Interviewer: The target is a bacterial PaaI family thioesterase: VSAEKCQLTLTVKDVHKQPYGLVHGGLNGVLIETACSLGANENVPENTFAVGIDLQVNHLRSVHDGSLTVIATPDHSGKTLQVWEAKIYNADHQLTSVGRCTLTNK

The starting minibinder is: QILIIARNKGRGNYEATAYRKDENGNWVEVRTLKAETEGSKSSGKPKERRFFFRIPASESELEEIMEVMLELLKQAFQ

Structure prediction before any mutation:
Amino acid sequence: VSAEKCQLTLTVKDVHKQPYGLVHGGLNGVLIETACSLGANENVPENTFAVGIDLQVNHLRSVHDGSLTVIATPDHSGKTLQVWEAKIYNADHQLTSVGRCTLTNK
Amino acid sequence: QILIIARNKGRGNYEATAYRKDENGNWVEVRTLKAETEGSKSSGKPKERRFFFRIPASESELEEIMEVMLELLKQAFQ
């Protein structure tokens, strides 16, 4: 994780302990916002934090067993606002979701 | 609306606390999850990172969300 990029990998089997089901759409949202927030919080002073205020996600491909990799990169790292975009890929390197997170530095 | 605060508490221990805004606009703690990575021996200082999730979730869904987030945090804090 850095101020320039956040890349995380989640094994779907590790989160399959979901008898009530975190739907695939919800999982994509969690991945995107977590990666964006982690990256954005590298861009703030020690006593400040970035808080997500908007999240957009497009679900492009169904997710099956296997790993998912989310890669978040900044579009804007301002004093008050940050905008990050993220993409999720499956184990076959196919794009499964894209998203954008707007954060405010507090 | 849910605010989640994640902490690396050192020695492979991670904690996430979820807050929900009440009717008066105050953040009230509704869930805390703790996680530990096996065999990790961090000499690093604890770091607090904060997340704000705008997901209207039930309490059962919140636990799944926080567990996924803790797995991701293990990667991020290493």
């Amino acid at each position: 994780v850095s101020a320039e990029k956040c890349q995380l990998t989640l094994t779907v089997k590790d989160v399959h302990k979901q008898p009530y089901g975190l739907v695939h759409g919800g999982l994509n949202g969690v991945l995107i916002e977590t990666a964006c927030s982690l990256g954005a919080n590298e861009n703030v002073p020690e006593n400040t934090f970035a808080v997500g205020i908007d999240l957009q996600v497009n679900h492009l491909r169904s997710v099956h067993d296997g790993s998912l990799t989310v890669i978040a990169t900044p579009d804007h790292s301002g004093k008050t606002l940050q905008v990050w975009e993220a993409k999720i890929y499956n184990a076959d390197h196919q794009l499964t979701s894209v998203g954008r997170c707007t954060l405010t530095n507090k | 609306q849910i605010l989640i605060i994640a902490r690396n508490k050192g020695r492979g221990n991670y904690e996430a606390t979820a807050y929900r805004k009440d009717e008066n606009g105050n953040w009230v703690e509704v869930r805390t999850l703790k996680a530990e990575t096996e065999g990790s021996k961090s000499s690093g200082k604890p770091k607090e990172r904060r997340f704000f999730f705008r997901i209207p979730a039930s309490e059962s869904e919140l636990e799944e969300i926080m567990e996924v987030m803790l797995e991701l945090l293990k990667q991020a804090f290493q």

Designer: All structures and effects on binding here are computed estimates, untested by experiment.

Interviewer: What happens with I55V/L72E?

Designer: It comes out behind in the prediction, with no reliable binding arrangement. The binder's helical Leu72 rests against target Leu8, Leu31 and Thr34, whereas position 55 has no regular partner. Burying a charge in that greasy patch is the likely cost.

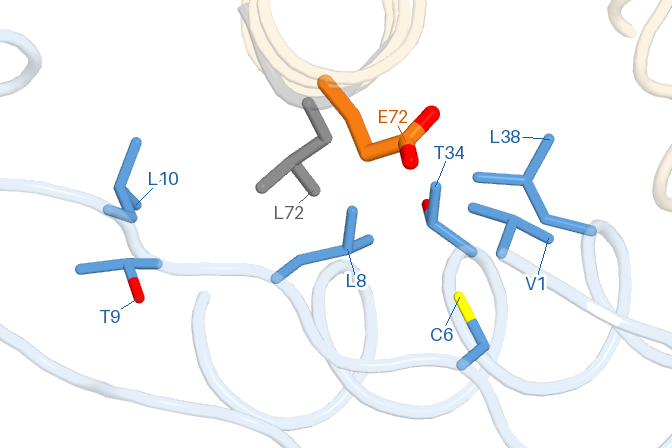
L72E overlaid on the earlier pose near target Leu8 and Thr34, with the old side chain gray, the new orange and target residues blue. The close-ups each come from a single predicted structure, whose polar contacts are dashed; the description keeps to bonds found in a majority of the models.

Interviewer: And I55A/E64N?

Designer: The prediction is about level, so the starting design stays. Binder Asn64 keeps glutamate's contact with target Gln18 but loses the packing and backbone hydrogen bond to Leu22, which appear dispensable. Position 55 remains uninvolved.

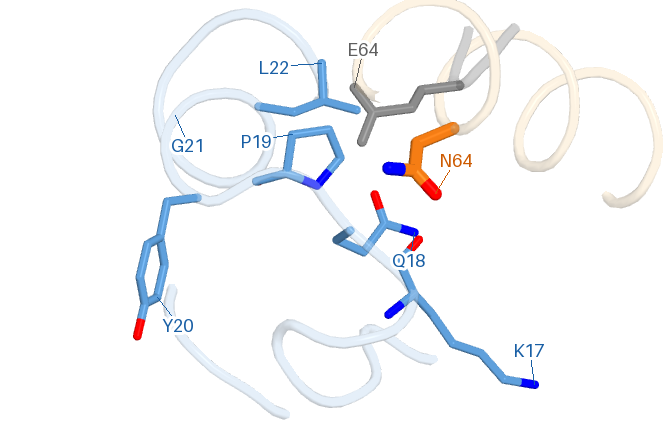
E64N near target Gln18 and Leu22.

Interviewer: What about L33E/V68I?

Designer: This candidate comes out ahead and becomes the current lead. In the binder's helix, Val68 touched target Leu27 and Val30; the larger isoleucine reaches Leu10, His16 and Leu27, plausibly filling the space better. Binder Glu61 also meets target Leu22, while position 33 makes no lasting contact.

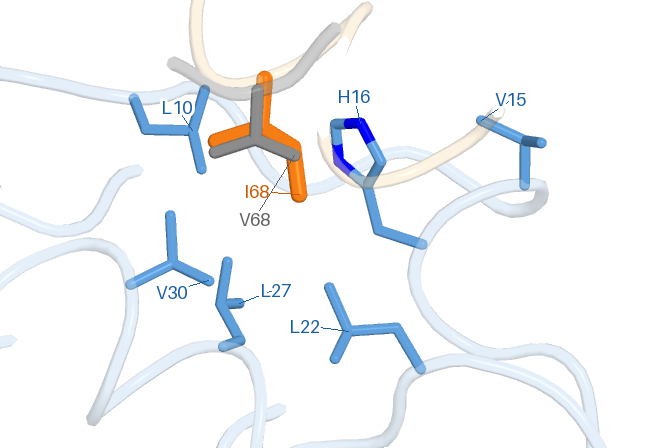
V68I among target Leu10, His16, Leu27 and Val30.

Interviewer: Next is A6L/E64W/F77Y.

Designer: The prediction puts it ahead, so all three carry forward. Binder Trp64 trades a backbone hydrogen bond for broad nonpolar contact with target Leu22, Leu27 and Val30. Tyr77's added hydroxyl bonds to target Glu42, and binder Ala76 shifts from target Leu38 to Val1. Leu6 has no consistent partner, so either aromatic edit could be responsible.

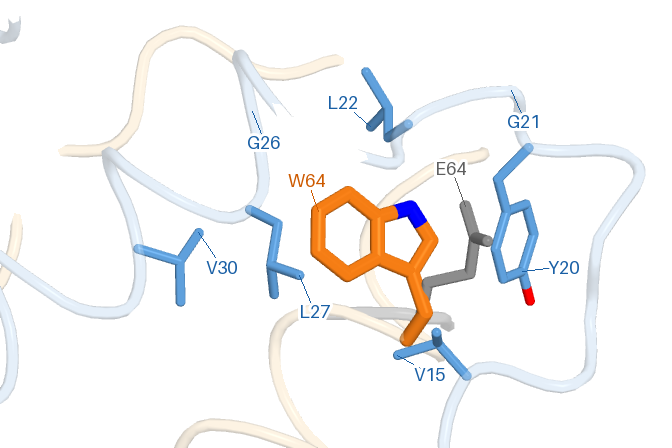
E64W beside target Leu22, Leu27 and Val30.

Interviewer: How does R50Y/I65H/E67D/L72K fare?

Designer: Far behind, without a dependable modeled complex. Binder positions 50 and 67 had little or no contact. Ile65 lay against target Val30 and Leu72 against the leucine-rich patch, so making those two polar or charged probably hurts most.

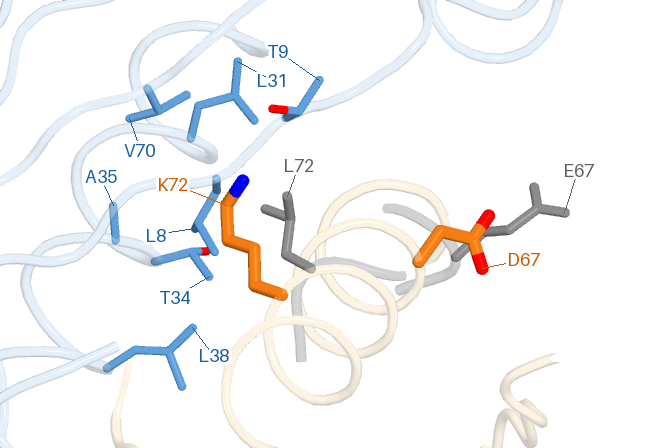
L72K and E67D with target Leu8, Leu31 and Thr34.

Interviewer: And W64Q/I65F?

Designer: It falls behind the current lead. Binder Gln64 touches target Val15 and His16 and hydrogen-bonds to Val15's backbone, abandoning tryptophan's nonpolar contacts. Phe65 keeps target Val30 and adds Gly26. Lost packing or an awkwardly bulky ring might explain it.

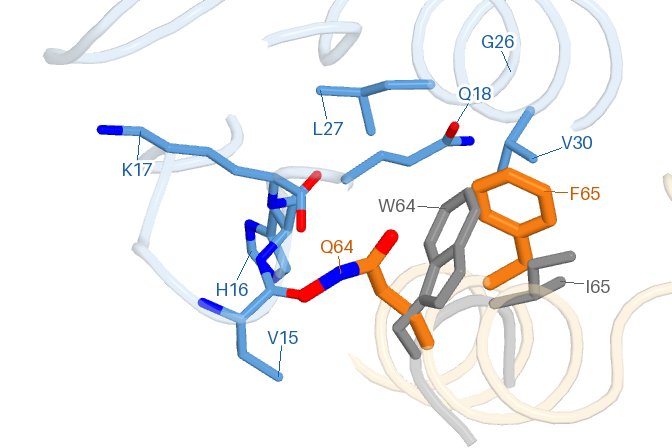
W64Q and I65F near target Val15, His16, Gly26 and Val30.

Interviewer: What does F51N/R54Y do?

Designer: It comes out ahead and takes over as the current lead. On the binder's fourth strand, Phe51 leaned on target Leu38 and Asn41; asparagine instead hydrogen-bonds to Ser37 and Asn41, suiting that polar stretch of helix. Arg54 only grazed target Glu33, while tyrosine settles against Val51. Binder Ala76 also gains a backbone hydrogen bond with target Val1. The edits' shares are unresolved.

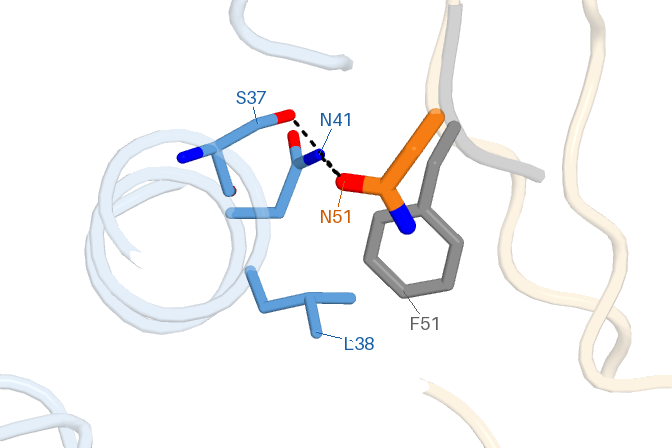
F51N beside target Ser37, Leu38 and Asn41.

Interviewer: Then K21R/F52Y/I55M/P56N?

Designer: The prediction places it ahead, and all four are kept. Binder Tyr52 holds target Phe49 but loses Val51, and the other edited residues have no persistent contacts. New hydrogen bonds join binder Arg50's backbone to target Asn41, and binder Asn51 to target Ser37's backbone. Perhaps the strand sits better, though no single edit can be credited.

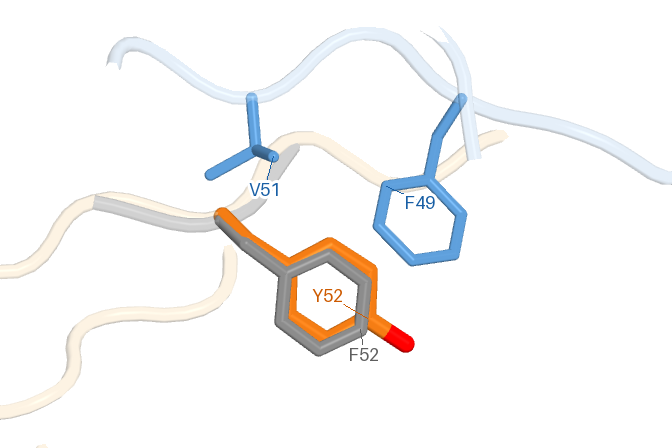
F52Y with target Phe49 and Val51.

Interviewer: What about N8L/A57V?

Designer: Roughly a tie, and neither is kept. Both positions stay off the interface. Binder Lys47 and Arg49 gain salt bridges to target Glu42 while those new strand hydrogen bonds disappear, possibly an even trade.

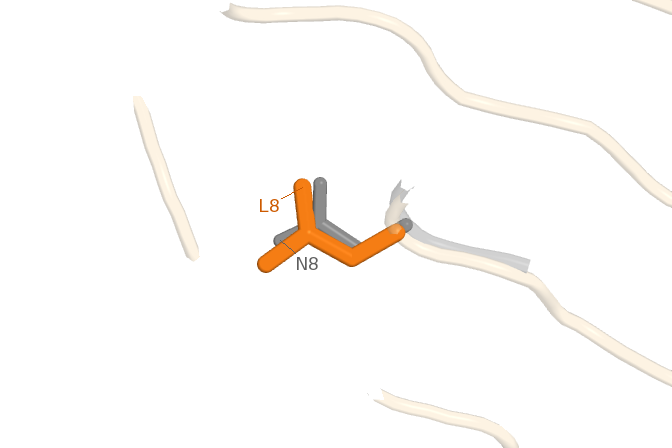
N8L, with no target residue close enough to draw.

Interviewer: And R11G/T32R/N51F?

Designer: It finishes about even, leaving the current lead in place. Binder Phe51 swaps asparagine's hydrogen bonds for packing against target Leu38 and Asn41; the other two positions lack stable contacts. Either chemistry seems acceptable at 51.

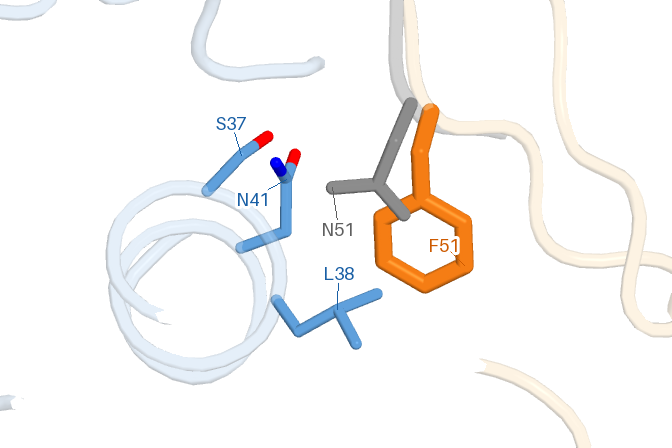
N51F against target Ser37, Leu38 and Asn41.

Interviewer: How about L72P/Q75E?

Designer: That comes out far behind in the prediction. Binder Pro72 touches target Leu8 and Leu10 but loses Leu31 and Thr34, and proline tends to disrupt helices. Glu75 gives up glutamine's contact with target Leu8 and its hydrogen bond to Thr9's backbone. Both losses may matter.

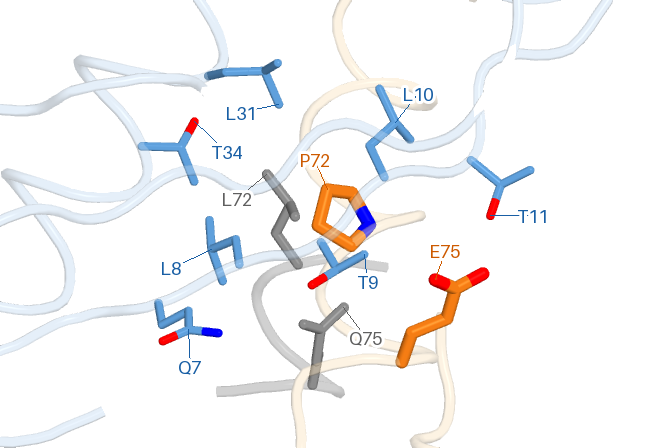
L72P and Q75E near target Leu8, Thr9 and Leu10.

Interviewer: Next, L6A/I65L/L72I/L73D.

Designer: It lands far behind, and no trustworthy arrangement emerges. Binder Leu6 and Leu73 only brushed target Thr34 and Leu38, while Ile65 and Leu72 made firmer nonpolar contacts. Changed branching could spoil that fit, or Asp73's charge could unsettle the helix.

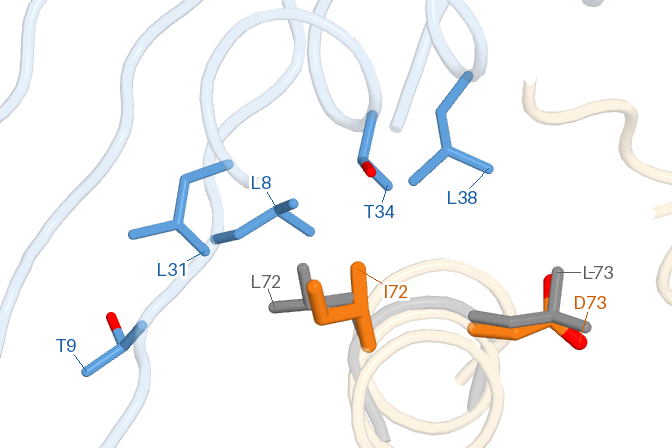
L72I and L73D near target Leu8, Leu31, Thr34 and Leu38.

Interviewer: And Y52L/L73T/A76P?

Designer: This one trails by a wide margin, with its placement uncertain. The edits remove the binder's ring beside target Phe49, its leucine near Leu38 and its alanine against Val1. Proline lacks a backbone NH and, together with threonine, may distort the helix end.

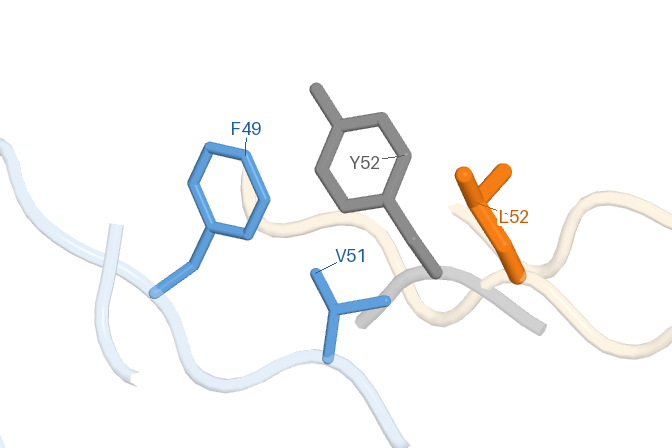
Y52L beside target Phe49 and Val51.

Interviewer: What happens with N51F/Y54F/W64L?

Designer: The prediction is essentially level, so nothing carries forward. Binder Phe51 again replaces hydrogen bonds with packing. Phe54 still meets target Val51, suggesting the hydroxyl is optional. Trp64, now against target Val15, His24 and Leu27, gives way to a leucine touching Val15 and His16, apparently an adequate substitute.

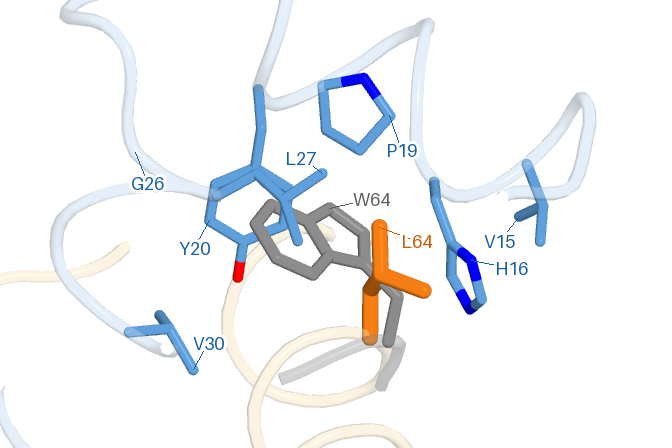
W64L near target Val15, His16 and Leu27.

Interviewer: And K47R/N51F/W64T/I68V?

Designer: It draws about even, and the current lead stands. Binder Arg47 turns a glancing contact into a salt bridge with target Glu46, and Phe51 packs as before. Thr64 touches just target Leu22, while Val68 keeps isoleucine's partners and adds Val30. Smaller residues seem tolerable here, though gains may mask losses.

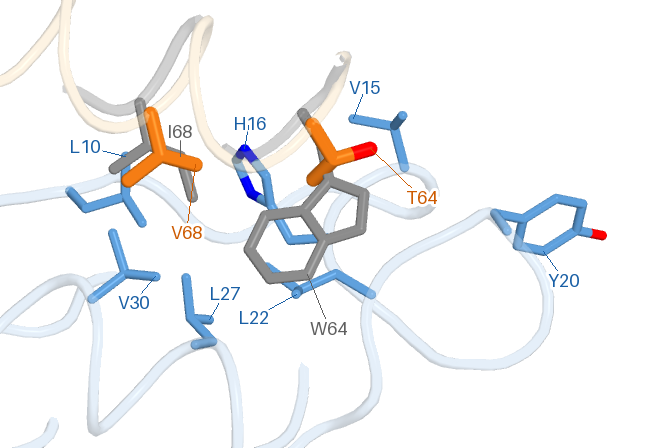
I68V and W64T among target Leu10, His16, Leu22 and Leu27.

Interviewer: How does K47R/E61N/M69I/L72M do?

Designer: It comes out well behind. Binder Met72 retains leucine's partners and adds target Leu10 and Ala35, Ile69 adds Thr34 to Val30, and Arg47 meets Glu46. Asn61 loses a faint touch on target His24. The binder's hydrogen bonds from positions 50 and 51 to target Asn41 vanish, hinting that crowding displaces the strand, but the contacts explain the drop poorly.

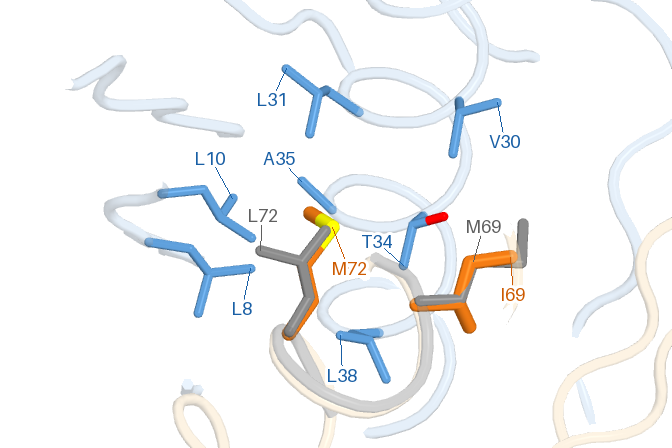
L72M and M69I near target Leu8, Val30, Leu31 and Thr34.

Interviewer: What about F53W/Y54F/I68T?

Designer: The prediction leaves it far behind. Binder Trp53 keeps target Glu33, Thr34 and Ser37, but Phe54 drifts from Val51. Thr68 hydrogen-bonds to target His16 and loses Leu27. Since similarly sized valine was tolerated, threonine's polarity is a suspect, as is tryptophan's bulk.

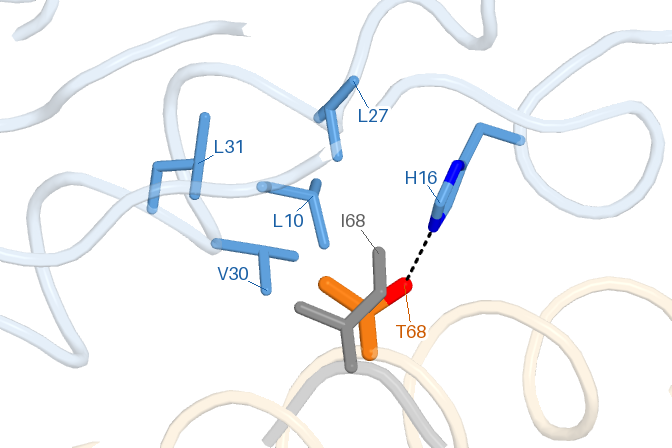
I68T among target Leu10, His16, Leu27 and Val30.

Interviewer: And L6V/R49K/F53Y/L73P?

Designer: It falls a long way behind. Binder Lys49 adds a salt bridge to target Glu42, but Tyr53 loses Glu33 and Thr34, and several strand hydrogen bonds go. Val6 no longer brushes the target. Pro73 contacts target Leu38 yet probably kinks the binder's helix.

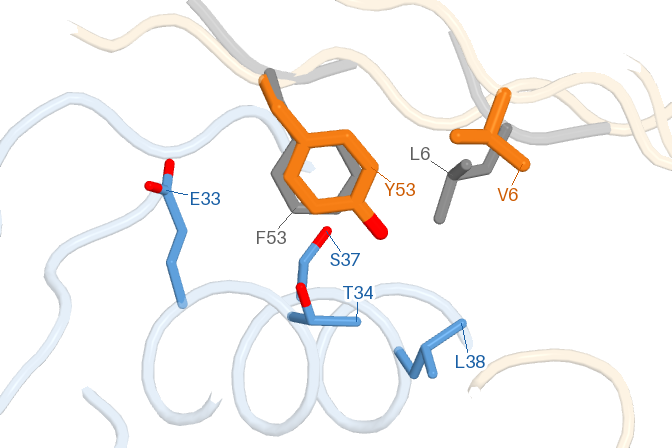
F53Y and L6V near target Glu33, Thr34 and Ser37.

Interviewer: What does N51R/W64I/L72K/Y77R give?

Designer: A candidate far behind, with no credible modeled complex. It replaces the binder residues hydrogen-bonding to target Ser37, Asn41 and Glu42, shrinks position 64, and again puts a charge at 72 facing target leucines. That charge is a likely contributor.

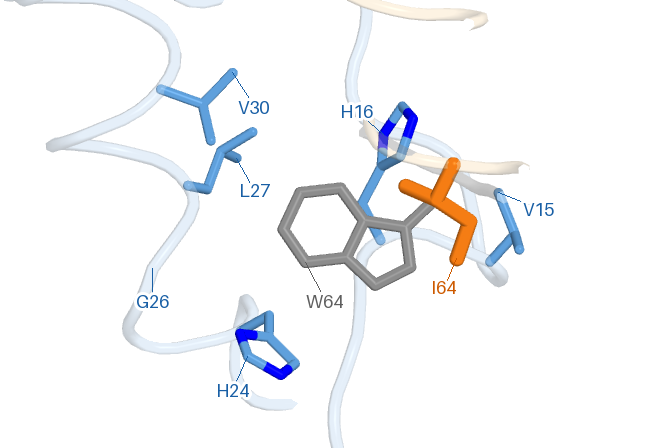
W64I overlaid on the earlier pose near target Val15, His24 and Leu27.

Interviewer: Which design is best overall?

Designer: The one carrying L33E/V68I, A6L/E64W/F77Y, F51N/R54Y and K21R/F52Y/I55M/P56N, far ahead of the start and with a confidently predicted interface: QILIILRNKGRGNYEATAYRRDENGNWVEVRTEKAETEGSKSSGKPKERRNYFYMNASESELEWIMEIMLELLKQAYQ

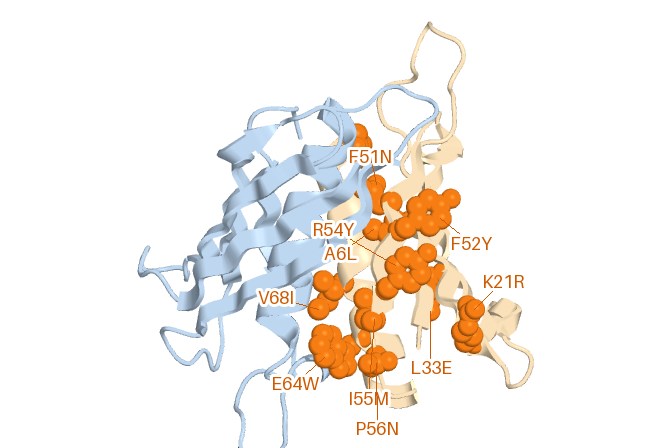
The final complex, target pale blue and binder pale orange, with side chains changed from the start as orange spheres.

Interviewer: What does this target want from a binder?

Designer: The predictions favor a helix with a nonpolar face. Leu72 fits target Leu8, Leu31 and Thr34, and every candidate replacing it falls behind, though always with other edits. Isoleucine or valine at 68 covers target Leu10, His16 and Leu27, while Ile65 and Met69 meet Val30. Position 64 accommodates tryptophan or some smaller residues. At the helix end, Gln75, Ala76 and Tyr77 hydrogen-bond to target Thr9, Val1 and Glu42, respectively.

On the binder's strand, they favor asparagine or phenylalanine at 51 beside target Asn41, Phe53 against target Glu33, Thr34 and Ser37, and aromatic rings at 52 and 54 facing target Phe49 and Val51. They disfavor prolines in the helix and charged or polar residues at 68, 72 and 73, and extra salt bridges alone bring no evident predicted gain.